A tryptophan in a loop, with a phenylalanine beside it and an arginine-rich stretch nearby, marks the site studied here. The target is a probable zinc-binding domain-containing protein from Pseudomonadota, and the binder is a 64-residue minibinder with two helices. All structures and binding outcomes are computational estimates, and none has been measured.

Target sequence: MSKRRKQPNRLYVDHPRFGNEPILSGYQYSKEEIERAHWRYSSLEYFPETAIPANMDRQEYSIYPRSLYVDIVEHCEECHRAFIFFAKEQQYWFETLGFWIDAHCTRCCDCRRKDHEIKGMQRKYEALVSNSDRSEAESRELKQVALELYQLGYIHNIEKINRI

Starting binder: SSEELKKRYERLKKEAAYLLEQIAEMQSSGSGSGEDLAKAIEKFKEVQKELNRTQEDMVDEVDF

Predicted starting complex, target first:
Amino acid sequence: MSKRRKQPNRLYVDHPRFGNEPILSGYQYSKEEIERAHWRYSSLEYFPETAIPANMDRQEYSIYPRSLYVDIVEHCEECHRAFIFFAKEQQYWFETLGFWIDAHCTRCCDCRRKDHEIKGMQRKYEALVSNSDRSEAESRELKQVALELYQLGYIHNIEKINRI
Amino acid sequence: SSEELKKRYERLKKEAAYLLEQIAEMQSSGSGSGEDLAKAIEKFKEVQKELNRTQEDMVDEVDF
């Protein structure tokens, strides 16, 4: 059977809310207009046909707001795969969550999800290890999460596990 | 927790703003050593990195 290429929509790491392809906006902005909209855009790879107008009244900035958002191509600092920092994601960050306007996305969603899961395991470990009155089931749960953290390299000292 | 992340975010944002003011003062006045300016810029880059990661974590607490 012939080899099948991955579908084109797998070129970029998937975003669970916005997908893995540029989102065409239906607006027409020139490259010059987009690059005037925010100081960072002239040094970035982006999809001009994804640009959307921003609501600057909802943004948090000192001097320079963003007048447009645009789908930006980035490379994940951890896995180095290409991903998109979506214009609609920026709209959510800056107009709903109220992040400082110069914020930038540095990791793809796959690496962020894995890190979030690891941080969840670390919180569980800390809560269980501090409980001197652990049940037998809680002690098994603690050893299980501690072993996983050790295997992943977040616990370096095997004696922390042996004392369980 | 989202409350601990919010506190960390607010602290980092204030620190970044302070460092940016110090850098701007050194640059506009032409005073200060190049070593002092380089140290401030390096610290600002470190704070910005932590701020970006904290912002990602805050989003991930909501989305994940």

Incorporating E56V and E61Q is predicted to reduce affinity sharply. On the binder's second helix, Glu56 hydrogen-bonds to the target's Thr106 and forms a salt bridge with its Arg107, while Glu61 pairs with target Arg123. Neither replacement carries a charge, and the variant cannot be placed reliably on the target. The cost of each substitution is not separable here.

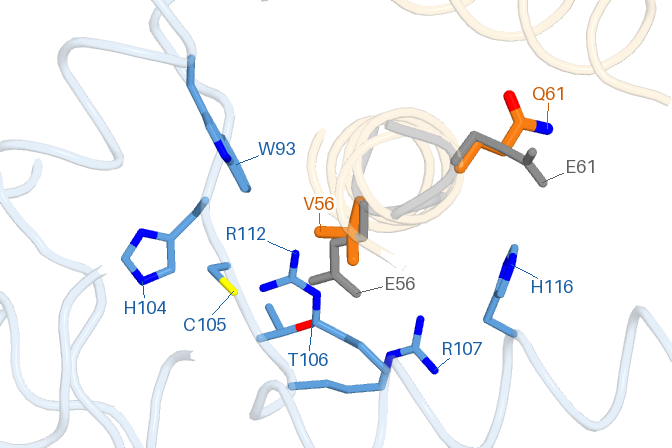
E56V and E61Q near target Thr106, Arg107 and Arg112, with old side chains gray, new ones orange and target residues blue. These views use one predicted model apiece and draw its polar contacts as dashes; a bond that most other predictions lack is treated as absent in the text.

The Y9D and K13F variant is expected to bind worse, and its position on the target is uncertain. On the first helix, Tyr9 donates a hydrogen bond to the backbone of target Trp100, and Lys13 lies against that tryptophan while pairing with target Glu60. Losing the ring at position 9, the charge at position 13, or both could account for the decline.

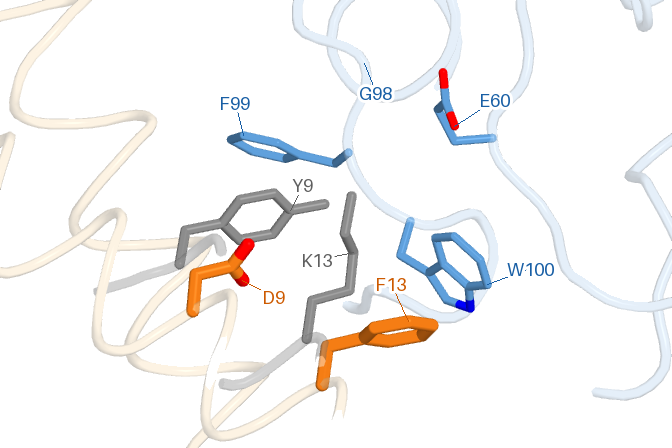
Y9D and K13F beside target Glu60, Phe99 and Trp100.

The V62E variant engages the target about as strongly in the prediction as the starting design. Valine and glutamate both merely graze target Tyr92, which probably explains why a new charge matters so little. The starting design remains the best so far.

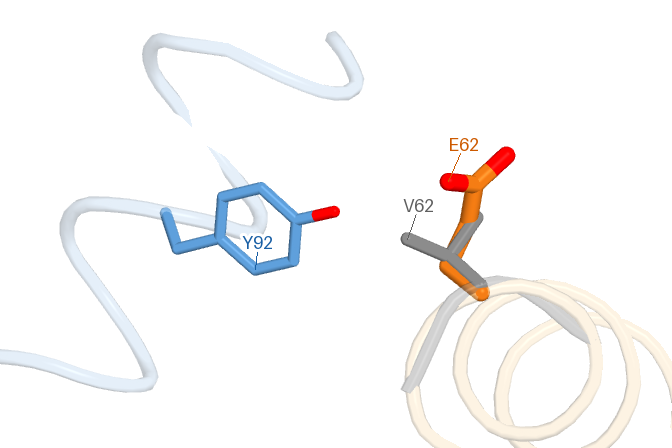
V62E beside target Tyr92.

For E56V alone, the computed verdict is impaired binding, with no dependable placement. Valine can neither hydrogen-bond to target Thr106 nor pair with Arg107. This substitution is harmful by itself, although the larger decline in combination with E61Q suggests that binder Glu61 also contributes.

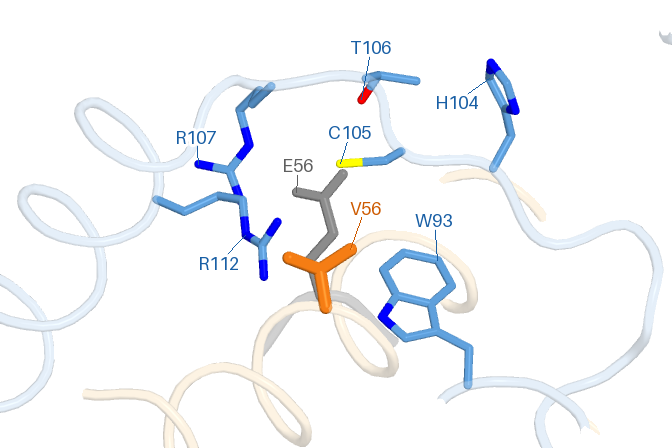
E56V near target Cys105, Thr106 and Arg107.

The predicted effect of D60E on binding is a reduction. Binder Asp60 rests against target Arg112 and forms a salt bridge with it. Glutamate keeps the charge but adds a methylene, and the complex is no longer well defined, so this pairing may depend on the shorter reach of aspartate.

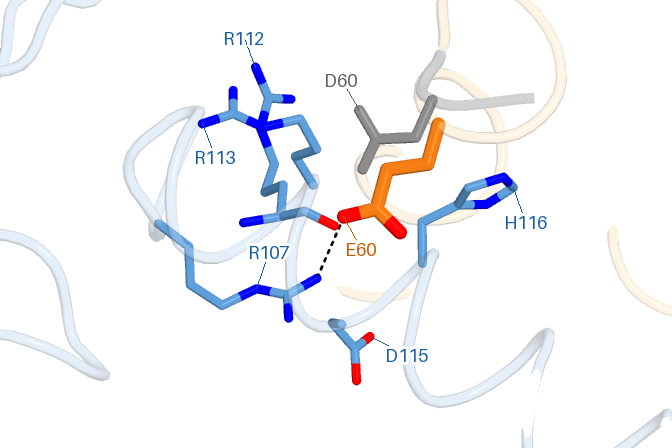
D60E near target Arg107, Arg112 and His116.

Introducing E56V with D57W is expected to lower affinity. Binder Asp57 bridges the target's Arg107 and Lys119, despite lying near the like-charged Asp115. The variant strips neighboring acids from a largely basic surface and has no reliable binding position. Because E56V is damaging alone, the effect of the tryptophan is unresolved.

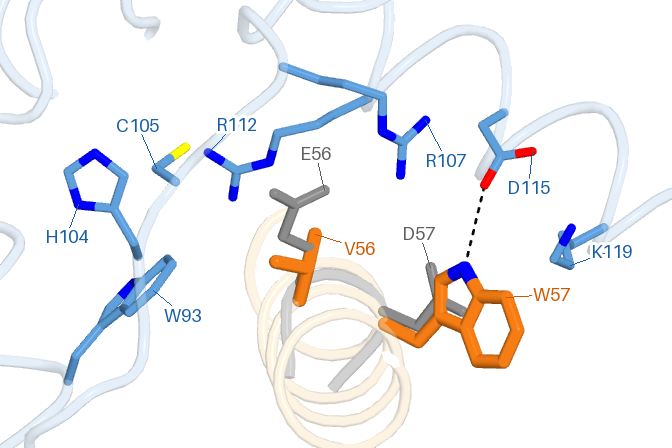
E56V and D57W near target Arg107, Asp115 and Lys119.

The R53K variant is modelled as a weaker binder. The binder's Arg53 pairs with target Glu77 and lies against target Arg107 despite their shared charge, whereas lysine holds no consistent contact. The broad, flat guanidinium group probably offers reach and stacking that an amine cannot match.

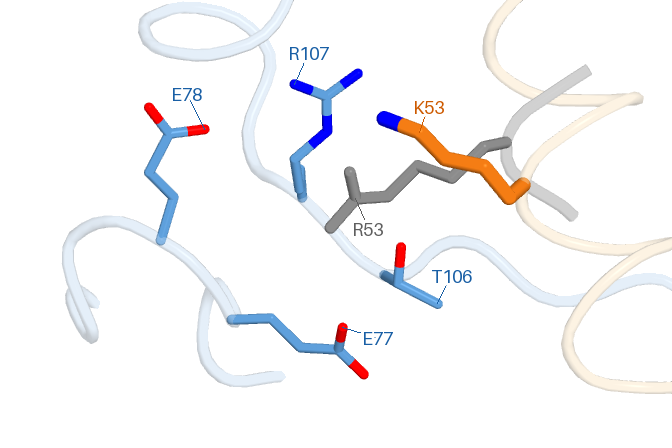
R53K near target Glu77, Glu78 and Arg107.

With E61L, the binder is predicted to engage the target less strongly than the best design so far. Leucine cannot maintain the salt bridge from Glu61 to target Arg123, and the placement becomes uncertain. This single substitution supports a role for the acid at position 61.

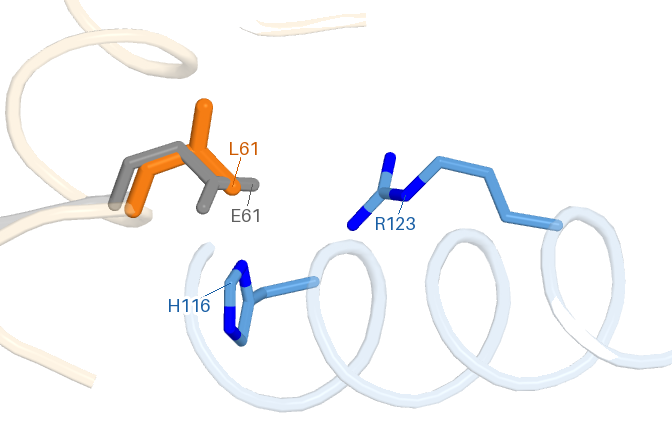
E61L near target His116 and Arg123.

For Q48L, the computed verdict is improved binding. On the second helix, Gln48 only brushes target Asp102, while leucine sits against both Asp102 and Trp100. The binder's Ala16, Leu20 and Phe44 also come into contact with that tryptophan, suggesting that leucine helps a nonpolar pocket close around the indole ring. Q48L is carried forward in the best design so far.

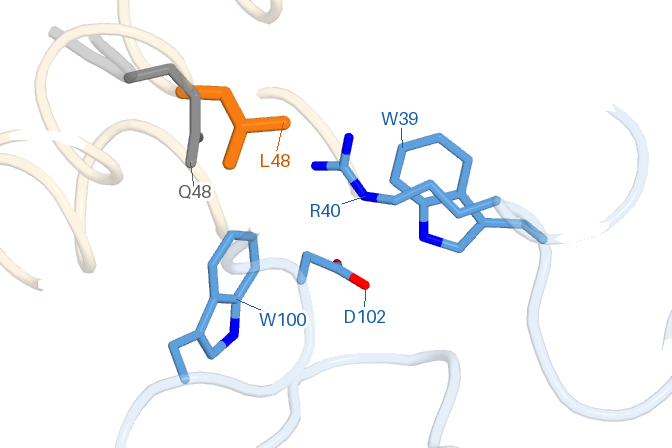
Q48L near target Arg40, Trp100 and Asp102.

The combined effect of L51R and R53M is a large reduction in predicted binding, with no trustworthy placement. Binder Leu51 lies against target Trp100, so arginine brings charge into a nonpolar contact. Methionine gives up the salt bridge from Arg53 to target Glu77 and its hydrogen bond to Thr106. Either change could be responsible.

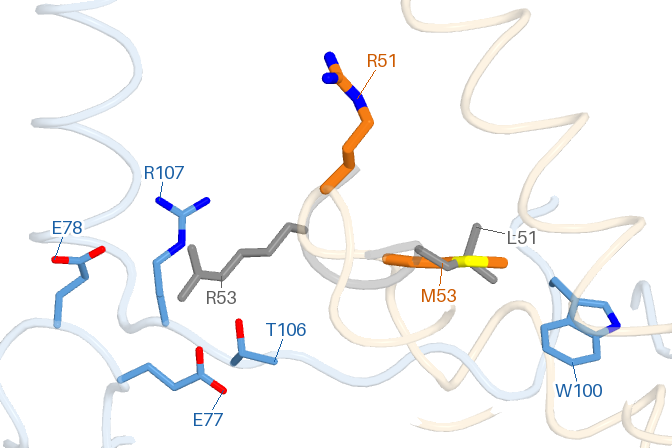
L51R and R53M, laid onto the earlier design's pose, near target Glu77, Trp100 and Arg107.

Incorporating A17K and F44Y is predicted to raise affinity greatly. Both original residues touch target Trp100. On the first helix, Lys17 keeps that contact and adds a salt bridge to target Glu60. On the second, Tyr44 hydrogen-bonds to the target's Trp100 and Asp102. Both thus appear to reach polar partners at the pocket's rim, although their shares of the gain are unknown.

Nearby, binder Tyr9 and Gln55 gain hydrogen bonds to the backbone of target Gly98 and Trp100, respectively. Binder Leu20 moves from Trp100 to target Ile63, which binder Glu21 no longer rests against. Both substitutions join Q48L in the best design so far.

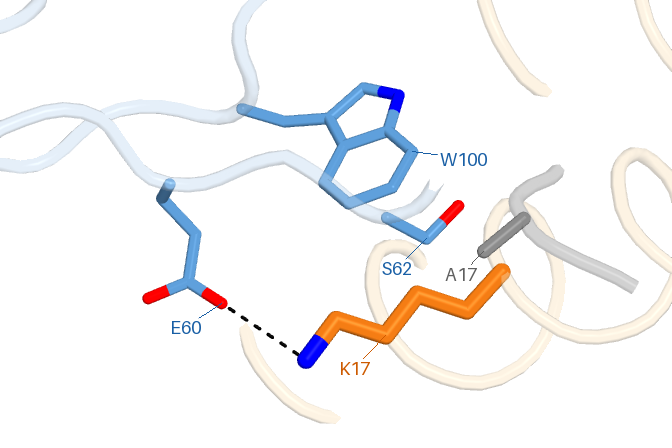
A17K near target Glu60, Ser62 and Trp100.

The E56D and E61Q variant is expected to bind worse. The shorter Asp56 keeps the salt bridge to target Arg107 but loses the hydrogen bonds to Thr106 and the contact with Arg112. Gln61 gives up target Arg123 and only skims His116, and binder Asn52 loses its contacts with target His104 and Thr106. Length may matter alongside charge at position 56, but the accompanying E61Q prevents a firm conclusion.

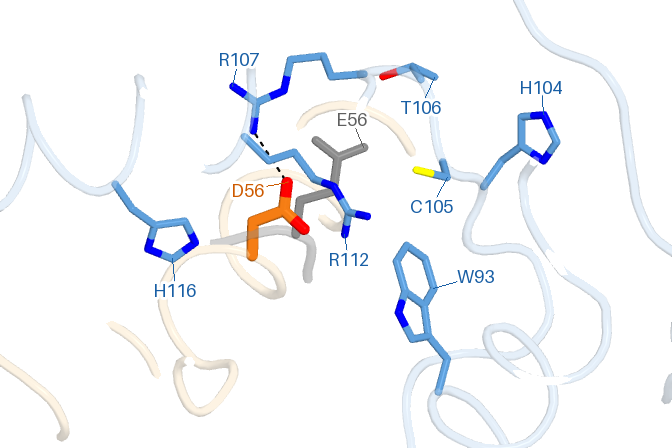
E56D near target Thr106, Arg107 and Arg112.

The Y9F variant engages the target more strongly in the prediction than the best design so far. Removing the hydroxyl sacrifices hydrogen bonds to the backbone of target Gly98 and Trp100, but the ring now settles against target Phe99, and binder Val59 gains contact with target Leu97. Nonpolar contact appears to be worth more here than those bonds, so any harm from the earlier Y9D more plausibly reflects the lost ring or the added charge. Y9F is carried forward.

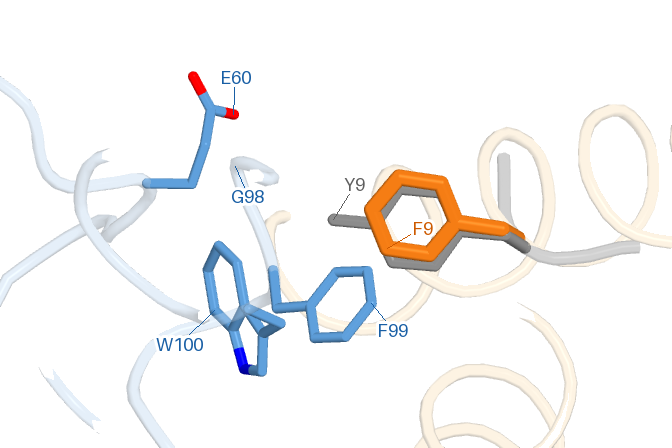
Y9F beside target Gly98, Phe99 and Trp100.

For D63N, the computed verdict is roughly equivalent binding, and the substitution is not kept. Binder Asp63 forms a salt bridge with target Arg17, whereas asparagine makes only glancing contact with Arg17 and Tyr92. This ion pair near the binder's C-terminus seems to contribute little.

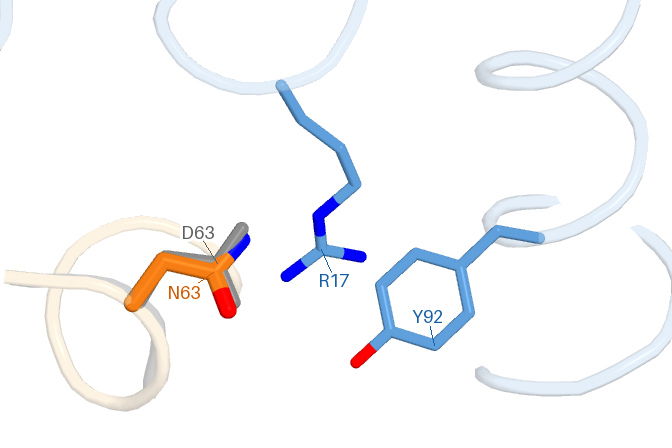
D63N near target Arg17 and Tyr92.

The predicted effect of K17Y is about neutral, so lysine stays. In the best design so far, binder Lys17 touches target Trp100 but no longer shows its salt bridge to Glu60. Tyrosine preserves the tryptophan contact and also reaches target Ser62, suggesting that a positive charge is not essential here.

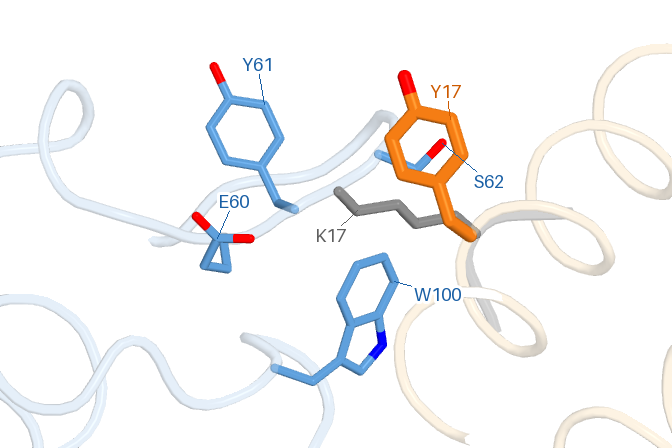
K17Y near target Glu60, Ser62 and Trp100.

Introducing Q55E is expected to reduce affinity. Like binder Gln55, glutamate lies against target Phe99 and hydrogen-bonds to the backbone of Trp100, so the local contacts do not explain the result. Burying a charge beside these rings may be costly. Contacts also disappear elsewhere, between binder Leu20, Tyr44 and Asn52 and target Ile63, Asp102 and Thr106, respectively.

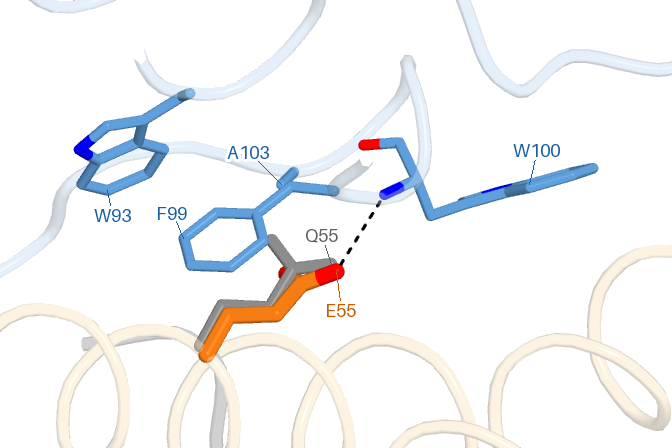
Q55E near target Trp93, Phe99 and Trp100.

The best design overall carries Y9F, A17K, F44Y and Q48L. It is predicted to bind far better than the starting design, and its interface is modelled with confidence.

Final binder: SSEELKKRFERLKKEAKYLLEQIAEMQSSGSGSGEDLAKAIEKYKEVLKELNRTQEDMVDEVDF

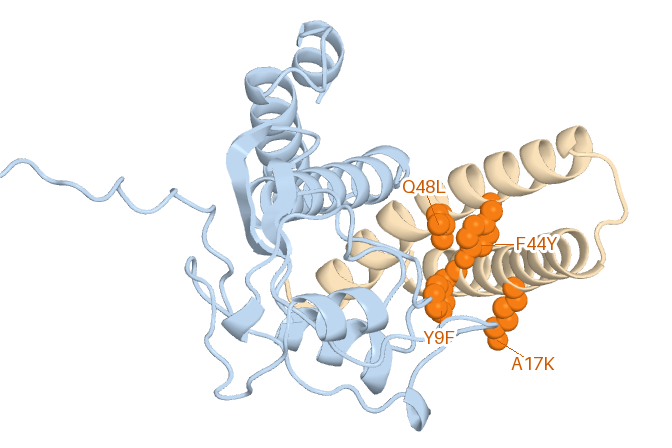
The final complex, with the target pale blue, the binder pale orange and side chains that differ from the start shown as orange spheres.

The predictions favor a binder that surrounds the target's Phe99 and Trp100 with largely nonpolar surface. Phenylalanine at binder position 9 and leucine at 48 each help, alongside Ala16, Leu51, Met58 and Val59, which are not tested singly. At the rim, Lys13 pairs with target Glu60 and Tyr44 bonds to Trp100 and Asp102. Position 17 accepts lysine or tyrosine, while position 55 prefers neutral glutamine to glutamate.

Along the target's basic stretch, the predictions favor binder Glu56 for Thr106 and Arg107, the shorter Asp60 for Arg112, and Glu61 for Arg123. Binder Asp57 also pairs with this surface, and position 53 prefers arginine to lysine beside the target's Glu77 and Glu78. Positions 62 and 63 tolerate the substitutions tried. The changes to avoid are removing the acids at 56 and 61, assuming that side chains of the same charge are interchangeable, and probably burying charge against the aromatic loop.